A helical surface that mixes methionine, leucine and tyrosine with charged side chains sets a binder two tasks at once: it has to cover the nonpolar groups, and it has to leave the polar ones either paired or in water. The surface here belongs to a bacterial T6SS transcription factor with a RovC-like DNA-binding domain, and the binder is a 119-residue nanobody. All structures and binding outcomes below are computed, and none comes from an experiment.

Target sequence: MRVTISSLQDVPPQGAVVTEYDRRHMTQYMRLLDAAGEGASWQEAAQIILGLDAQKEPERVRLVHDAHLERARWLSSEGYRQLAAGRTG

Starting nanobody: QVQLQESGGGLVQAGGSLRLSCAASGSTSGILIMGWYRQAPGKEREFVAAIFGRIGTDYRDSVKGRFTISRDNAKNTVYLQMNSLKPEDTAVYYCAALVPEDDDLEFYWGQGTQVTVSS

Predicted structure:
Amino acid sequence: MRVTISSLQDVPPQGAVVTEYDRRHMTQYMRLLDAAGEGASWQEAAQIILGLDAQKEPERVRLVHDAHLERARWLSSEGYRQLAAGRTG
Amino acid sequence: QVQLQESGGGLVQAGGSLRLSCAASGSTSGILIMGWYRQAPGKEREFVAAIFGRIGTDYRDSVKGRFTISRDNAKNTVYLQMNSLKPEDTAVYYCAALVPEDDDLEFYWGQGTQVTVSS
């Protein structure tokens, strides 16, 4: 038996290579991109998409939200292309 | 499972236009990204265009301004409008979809449609 719960880090692993963390959080990344493009507040996006309470720790929640949105933007412009390379269904 | 079916390929003169379609069927509710890749003989498959979420798009630089990706949300269909075609655009064009399944991500591929651009 393994307990494998995707846990949200404050800042995603950085770098030019798509990580396992990125793969596990791809749905959240895409939702963050949609929310930002629709003008949602960071408080609303963090709550709904990342499950964070901006009232308890507003500075940390803002940082976590912003770091993940920044990573999502890189994924949508460059990084996601790595997922298709060498993969077959 | 997701199944992808391309259509719209063919032979066209340089400067001409084609519109490719990709219809997705099966368990389509979770599709995160749809897009197009192409592969010419003896070359690696290369990215052409993708659509993310509701409105995000990305293009290979060499097709920017000539190709347009779009989608029909009601039909789970993605289109690639290809204008000002050049002989170097000749390739098999594959539709691709990125789908979260179980505890991983899966890339699904269509069978491909041939595009041939004659000089």
């Amino acid at each position: 038996m393994r307990v494998t719960i995707s846990s949200l880090q404050d800042v995603p692993p950085q770098g030019a290579v798509v990580t396992e963390y990125d793969r596990r959080h791809m749905t959240q990344y895409m939702r963050l991109l949609d929310a930002a493009g629709e003008g949602a507040s960071w408080q609303e996006a963090a709550q709904i998409i990342l499950g964070l309470d901006a009232q308890k720790e507003p500075e940390r929640v803002r940082l976590v939200h912003d770091a993940h949105l920044e990573r999502a933007r890189w994924l949508s412009s460059e990084g996601y292309r790595q997922l298709a390379a060498g993969r077959t269904g | 499972q997701v199944q992808l079916q391309e259509s719209g390929g063919g032979l066209v003169q340089a400067g001409g236009s084609l519109r490719l379609s990709c219809a997705a069927s099966g368990s389509t509710s979770g599709i995160l990204i749809m897009g197009w890749y192409r592969q010419a003989p003896g070359k690696e498959r290369e990215f052409v265009a993708a659509i993310f979420g509701r409105i995000g798009t990305d293009y290979r630089d060499s097709v920017k301004g000539r190709f347009t990706i779009s989608r029909d949300n009601a039909k789970n269909t993605v289109y690639l409008q290809m204008n000002s075609l050049k002989p170097e655009d000749t390739a098999v064009y594959y539709c691709a979809a990125l789908v979260p399944e179980d505890d991983d991500l899966e890339f699904y591929w269509g069978q491909g449609t041939q595009v041939t651009v004659s000089s």

Numbering runs sequentially along each chain, without an antibody scheme. At the start, CDR1 lies against target Met26, Thr27, Met30 and Tyr80. CDR2 reaches target Asp34, Glu38, Ser76, Tyr80 and Arg81, while CDR3 meets target Arg23, Met26, Leu83 and Ala84. The binder's framework adds Phe47 against target Tyr80 and Arg81, and Tyr37 and Trp109 against target Ala84. Each design is made from, and compared with, the best sequence so far, called the parent sequence. Only mutations from a design that improves on it are carried forward.

With Glu106Tyr, the binder is predicted to hold the target about as tightly as the parent sequence does. The CDR3 glutamate has no stable partner, whereas tyrosine rests against Gly89 at the target's C-terminus. That added contact brings no clear benefit, and the mutation is set aside.

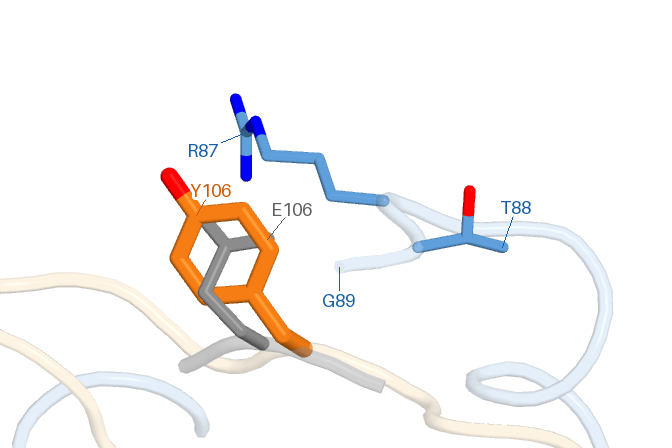
Glu106Tyr near target Arg87, Thr88 and Gly89, with the old side chain gray, the new one orange and the target's residues blue. The close-ups each come from a single predicted structure, whose polar contacts are dashed; the discussion ignores those that don't recur across predictions.

Incorporating Asp58Val + Leu98Phe is expected to reduce affinity sharply. In the parent sequence, Asp58 of CDR2 forms a salt bridge with target Arg81, and Leu98 of CDR3 touches target Leu83. The variant cannot be placed reliably on the target. Lost polarity at 58 or added bulk at 98 could be responsible.

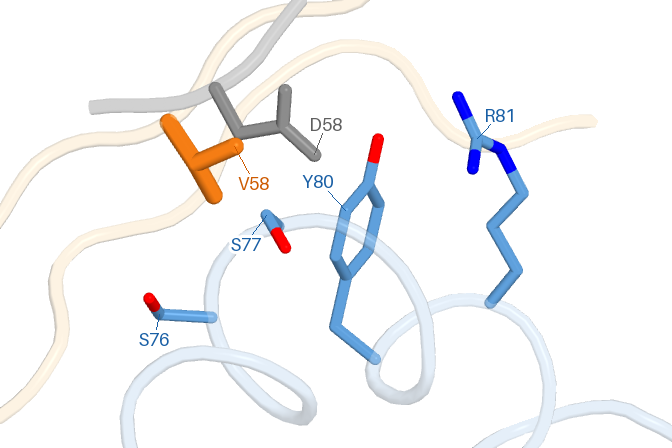
Asp58Val beside target Ser76, Ser77, Tyr80 and Arg81.

Following Ile33Met, the modelled complex shows impaired binding. Ile33 of CDR1 sits against target Met30 and Tyr80, and with methionine the binding geometry becomes uncertain. Both side chains are nonpolar, which suggests that the compact, branched shape of isoleucine matters.

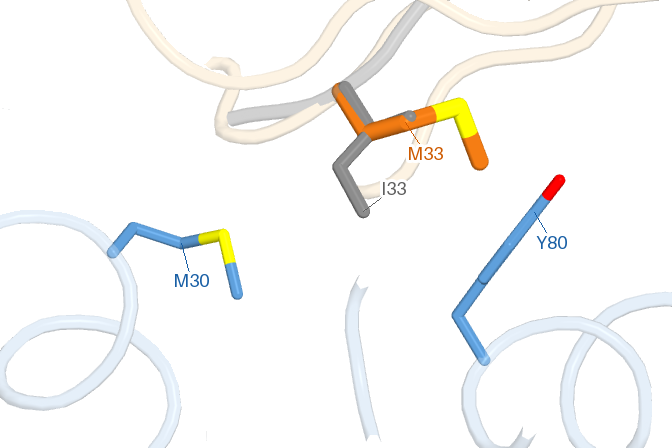
Ile33Met with target Met30 and Tyr80.

Asp104Gly pushes predicted binding downward. The CDR3 aspartate pairs with target Arg23, and the glycine variant yields no dependable structure of the complex. Glycine removes the charge but also frees the backbone, so the cost may come from a looser loop and need not reflect that particular salt bridge.

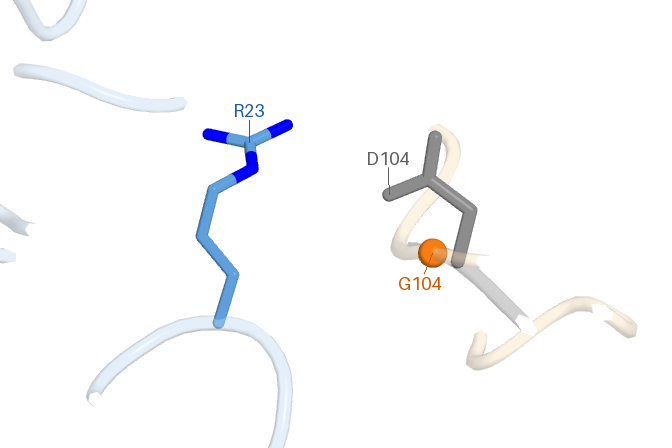
Asp104Gly next to target Arg23.

The Pro100Asp variant performs better than the parent sequence in the prediction. Proline in CDR3 only grazes target Thr27, while aspartate makes a hydrogen bond to it, plausibly because a carboxylate suits the threonine hydroxyl. Elsewhere, binder Phe52 gains contact with target Met30, binder Phe47 leaves target Tyr80, and binder Asp104 loses its salt bridge to target Arg23. Pro100Asp joins the parent sequence.

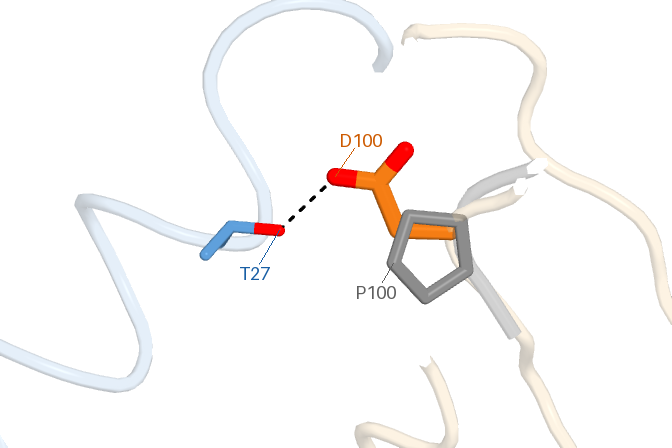
Pro100Asp beside target Thr27.

Leu32Arg greatly weakens computed binding. Leu32 of CDR1 lies on target Met26 and Thr27, and the arginine variant has no well-defined position on the target. A long, charged side chain is probably hard to accommodate on this largely nonpolar stretch of helix.

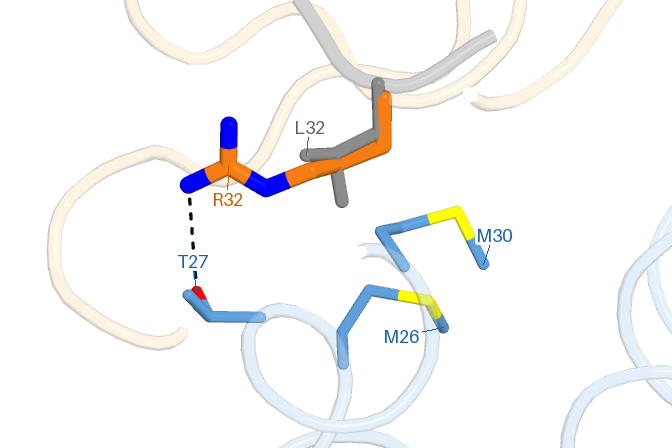
Leu32Arg with target Met26, Thr27 and Met30.

After Asp104Glu + Phe107Asn, the binder is predicted to bind much more tightly. Neither acid at CDR3 position 104 holds a lasting target contact. Binder Phe107 leans on target Leu83 and Ala84, whereas asparagine makes a hydrogen bond to the Leu83 backbone, and binder Phe47 returns to target Tyr80. An amide may suit the exposed backbone at a helix end, although the two mutations are not tested separately. Both are carried forward.

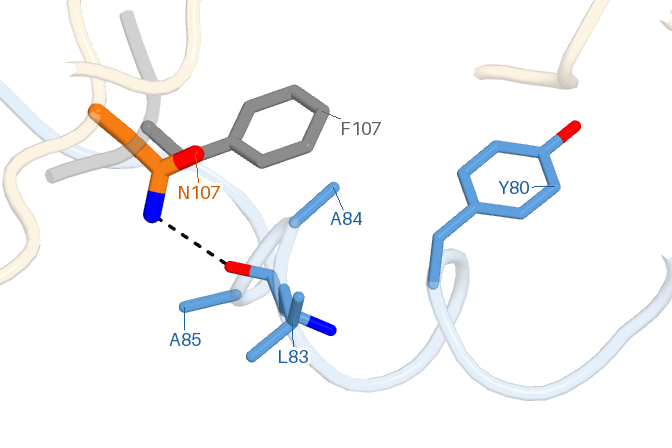
Phe107Asn near target Tyr80, Leu83, Ala84 and Ala85.

Introducing Phe52Gly + Gly53Ser cuts predicted affinity severely. In CDR2, the Phe52 ring bridges target Met30, Ser76 and Tyr80, and Gly53 just brushes target Met30 and Asp34. No trustworthy complex emerges for the variant. Removing the ring presumably empties the space between two target helices, and serine may crowd the neighboring position.

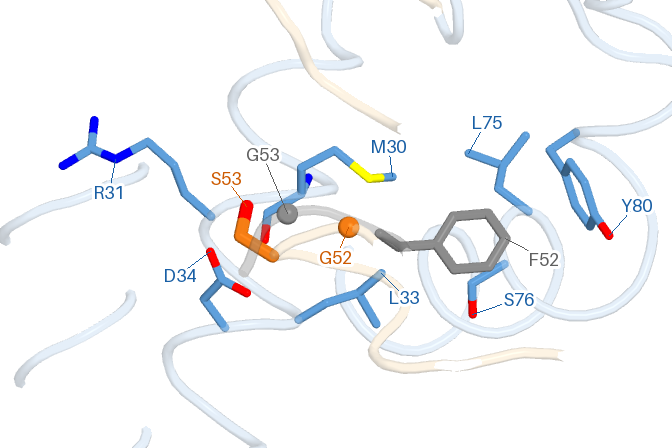
Phe52Gly + Gly53Ser, laid onto the earlier design's pose, among target Met30, Asp34, Ser76 and Tyr80.

With Leu32Val + Gly53Phe, the complex shows heavily impaired binding in the model. Binder Leu32 now spans target Met26, Thr27 and Met30, with binder Gly53 close to target Met30 and Asp34. The new contacts cannot be assigned with confidence. Valine may fall short of the helix, phenylalanine may not fit where glycine does, or both.

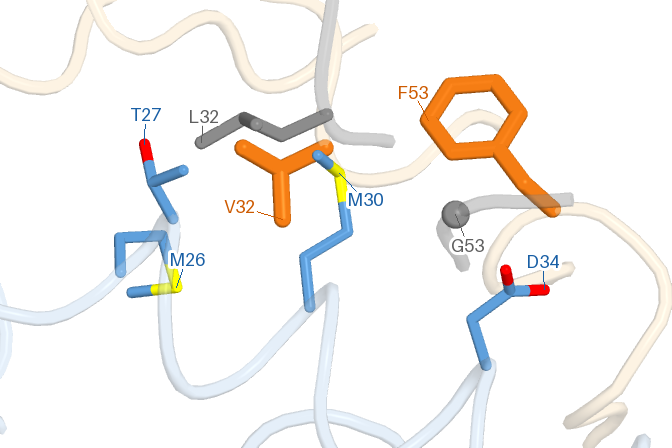
Leu32Val + Gly53Phe with target Met26, Thr27, Met30 and Asp34.

The Phe52Tyr + Leu105Ile variant is predicted to fare far worse than the parent sequence. Binder Phe52 nestles among target Met30, Ser76 and Tyr80, and Leu105 of CDR3 lies against target Arg23 and Met26. Although both mutations look conservative, the variant finds no convincing placement. Burying a hydroxyl or moving a branch point could each disturb a close fit.

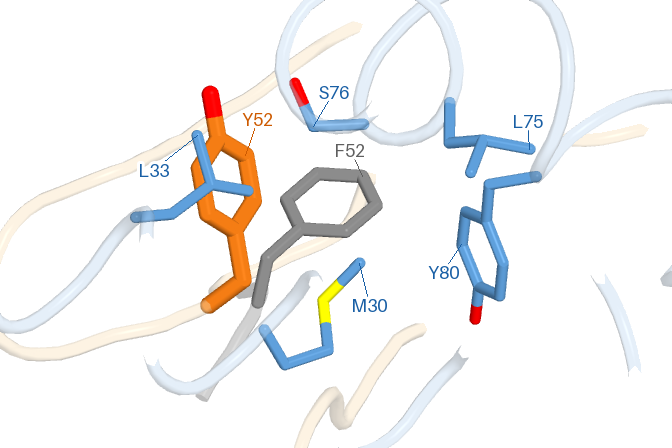
Phe52Tyr among target Met30, Leu33, Leu75, Ser76 and Tyr80.

Arg54His + Asp100Tyr weakens modelled binding. Arg54 of CDR2 forms salt bridges with target Asp34 and Glu38. Histidine keeps the backbone hydrogen bond to Asp34 and adds one from its ring, but loses the salt bridges. Binder Tyr100 trades the hydrogen bond with target Thr27 for packing against target Arg24. The lost polar pairings seem to outweigh the gains, which include binder Ala50 meeting target Tyr80 and binder Ile55 meeting target Glu38.

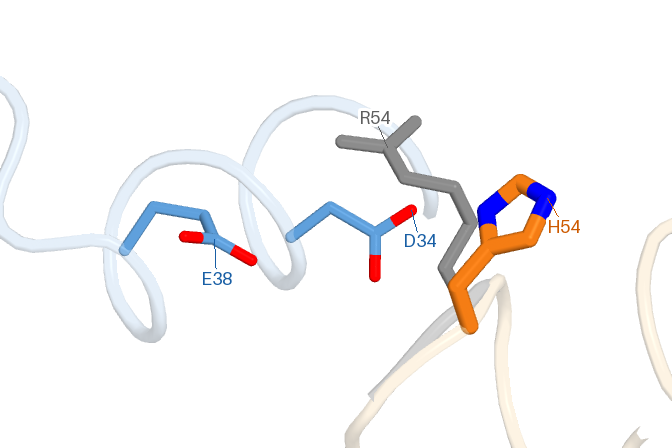
Arg54His facing target Asp34 and Glu38.

With Ala50Ile + Phe52Ile, the binder is predicted to bind far less tightly. Ala50 of CDR2 only skims target Tyr80, while binder Phe52 covers target Met30, Ser76 and Tyr80. How the double mutant would sit on the target is unresolved. Isoleucine may crowd the tyrosine from position 50, and at 52 it may be a poor stand-in for a broad, flat ring.

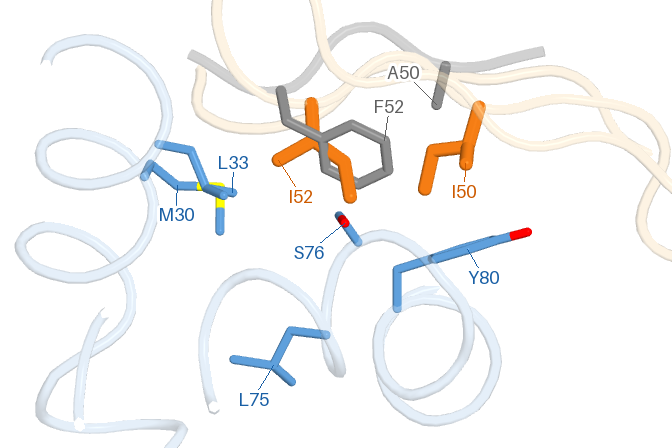
Ala50Ile + Phe52Ile with target Met30, Leu33, Leu75, Ser76 and Tyr80.

Incorporating Asp58Asn + Glu106Tyr is expected to boost affinity. Binder Asp58 has a hydrogen bond to target Tyr80 and a salt bridge to target Arg81, while asparagine bonds to the backbone of target Ser76 instead. Binder Tyr106 replaces an unengaged glutamate and lies against target Arg87 and Gly89. Target Arg87 also gains a salt bridge with binder Glu104 and a backbone-to-backbone hydrogen bond with binder Asn107, and binder Ile55 reaches target Glu38. Glu106Tyr alone is neutral in the starting sequence, but CDR3 has since changed, so either mutation could contribute. Both enter the parent sequence.

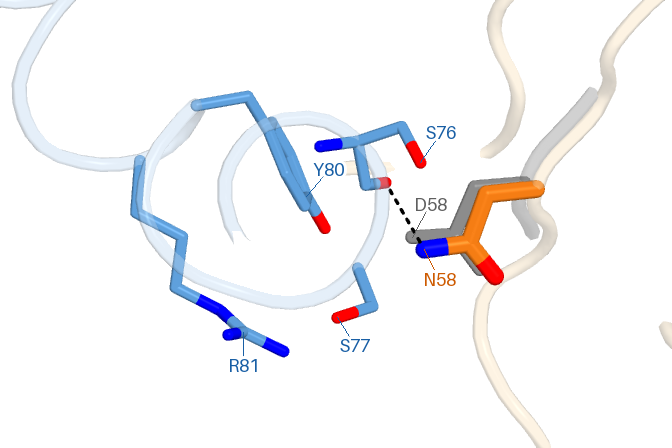
Asp58Asn beside target Ser76, Ser77, Tyr80 and Arg81.

Following Gly53Ala + Asn58Ser, the computed complex shows greatly impaired binding. Alanine presses against target Met30, which glycine hardly reaches, and serine keeps the hydrogen bond to the backbone of target Ser76. Binder Phe47 and Ala50 pick up target Arg81 and Tyr80, respectively, while binder Ile55 lets go of target Glu38. These contacts do not explain so large a drop. One possibility is that CDR2 depends on the small size or backbone freedom of glycine at 53.

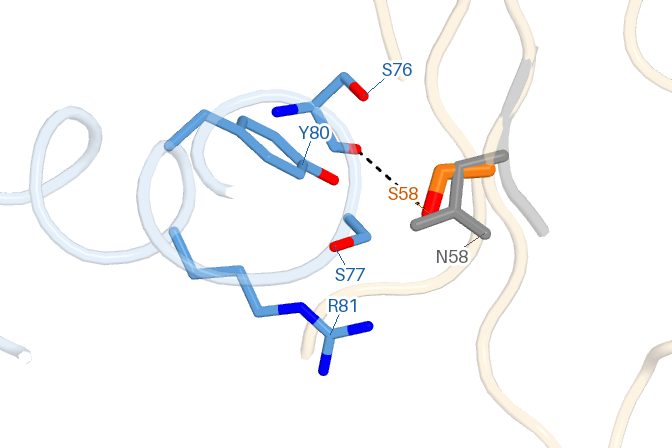
Asn58Ser near target Ser76, Ser77, Tyr80 and Arg81.

Tyr108Gln moves predicted binding downward. The CDR3 tyrosine rests on target Gly89, and glutamine finds no lasting partner. Binder Ile33 and Tyr37 gain contact with target Tyr80, and binder Phe47 with target Arg81, but binder Ile55 stops packing against target Asp34 and Glu38, as does binder Asn107 against target Ala84. The ring probably offers the target's tail a flat surface that a flexible amide cannot.

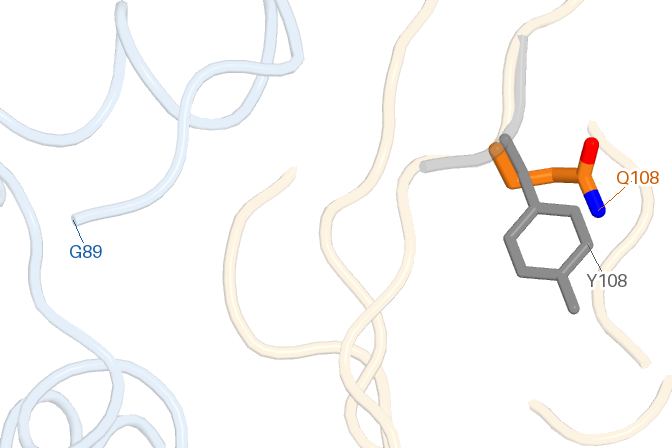
Tyr108Gln next to target Gly89.

In the model, the Leu32Thr + Asp100Tyr variant performs much worse than the parent sequence. Threonine retains the leucine's contacts with target Met26 and Met30 but not with target Thr27. Binder Tyr100 again gives up the hydrogen bond to Thr27 and leans on target Arg24. Farther off, binder Asn107 gains target Thr88 and binder Ile55 loses target Glu38. Both mutations take a partner from Thr27, which may account for the loss, though their shares cannot be separated.

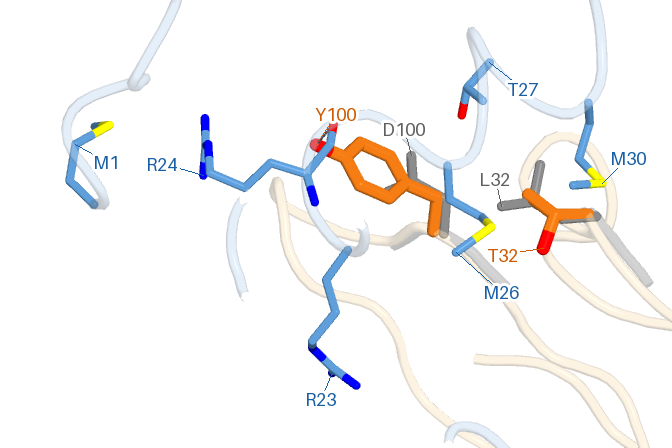
Leu32Thr + Asp100Tyr with target Arg23, Arg24, Met26, Thr27 and Met30.

Leu98Tyr leaves computed binding essentially unchanged. Leucine touches target Leu83, and tyrosine extends to target Ala84 as well. Binder Leu105 also reaches Leu83. Binder Asn107 swaps a hydrogen bond to the backbone of target Arg87 for bonds to those of target Ala84 and Thr88, and stops packing against Ala84. The mutation is not kept. Position 98 appears to have room for a ring, which makes valine the likelier cause of the loss with Asp58Val + Leu98Phe, though that design has a different parent sequence.

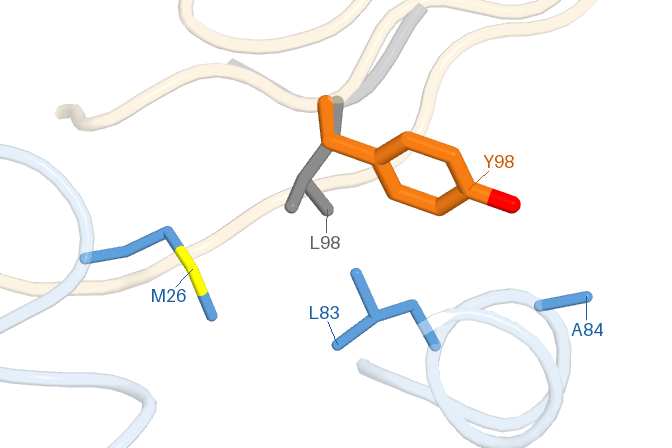
Leu98Tyr beside target Met26, Leu83 and Ala84.

After Phe52Gln + Asn58Leu, the binder is expected to hold the target far less tightly. The mutations remove the ring that covers target Met30, Ser76 and Tyr80 and the amide that bonds to the Ser76 backbone, and no reliable arrangement of the complex results. Each probably mismatches its surroundings, with a polar group on a mostly nonpolar patch and a hydrocarbon facing a hydrogen-bond partner.

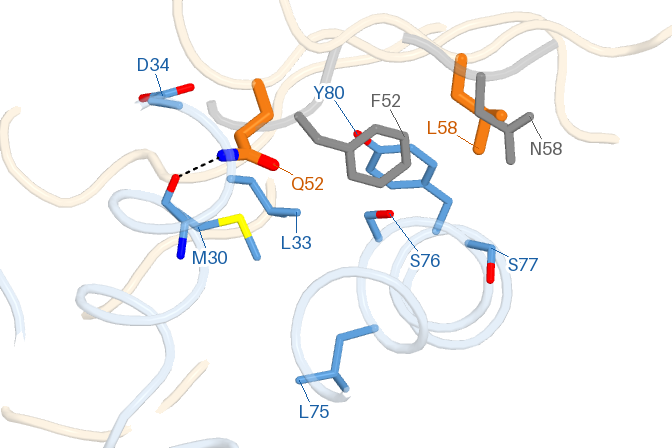
Phe52Gln + Asn58Leu among target Met30, Leu33, Leu75, Ser76 and Tyr80.

Introducing Leu105Glu lowers predicted affinity steeply. Leucine lies against target Arg23 and Met26, and the glutamate variant is too uncertainly placed for its contacts to be read. A nearby arginine might seem to invite an acid, but the position more likely serves to cover the methionine and the arginine's hydrocarbon stem.

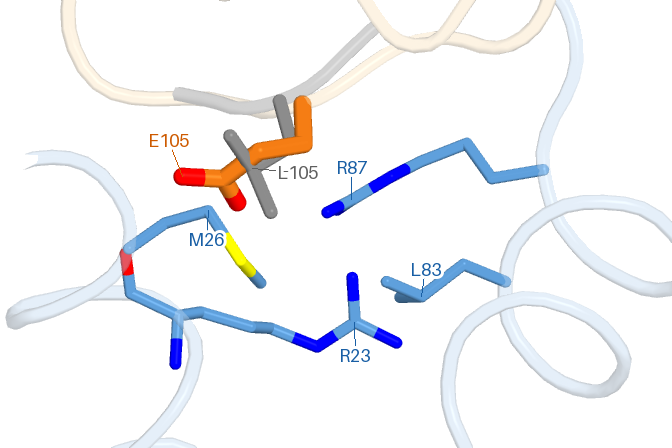
Leu105Glu with target Arg23, Met26, Leu83 and Arg87.

The best design overall carries Asp58Asn + Pro100Asp + Asp104Glu + Glu106Tyr + Phe107Asn. It is predicted to bind far better than the starting nanobody, and its interface is modelled with confidence.

Final nanobody: QVQLQESGGGLVQAGGSLRLSCAASGSTSGILIMGWYRQAPGKEREFVAAIFGRIGTNYRDSVKGRFTISRDNAKNTVYLQMNSLKPEDTAVYYCAALVDEDDELYNYWGQGTQVTVSS

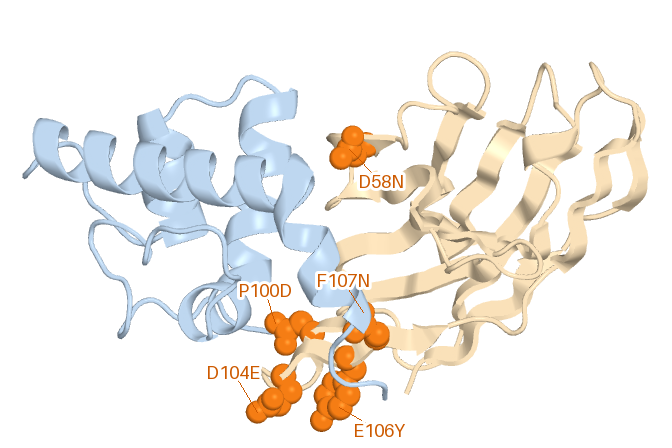
The whole final complex, with the target pale blue, the binder pale orange and the side chains that differ from the start as orange spheres.

The predictions favor a binder with a closely fitted nonpolar center. Leu32 covers target Met26, Thr27 and Met30, Ile33 meets target Met30, Phe52 spans target Met30, Ser76 and Tyr80, and Leu105 lies on target Arg23 and Met26. Framework Tyr37 and Phe47 add contacts with target Ala84 and Tyr80, respectively, and binder position 98 accepts either leucine or tyrosine against target Leu83.

Around that center, they favor polar side chains matched to particular partners: arginine at 54 for target Asp34 and Glu38, asparagine at 58 for the backbone of target Ser76, and aspartate at 100 for target Thr27. At the target's C-terminal end, the favored CDR3 has glutamate at 104 paired with target Arg87, asparagine at 107 bonded to exposed backbone, and tyrosines at 106 and 108 against the tail. Of the five retained mutations, only Pro100Asp shows a predicted gain on its own.

The predictions argue against arginine at 32, glutamate at 105, methionine at 33, glycine at 104 and glutamine at 108, each tested alone. Every design that replaces Phe52 or Gly53, shortens Leu32, or puts a nonpolar side chain at 58 also fares far worse. Those changes always come with a second mutation, so their individual costs are uncertain, but the computed results favor avoiding them.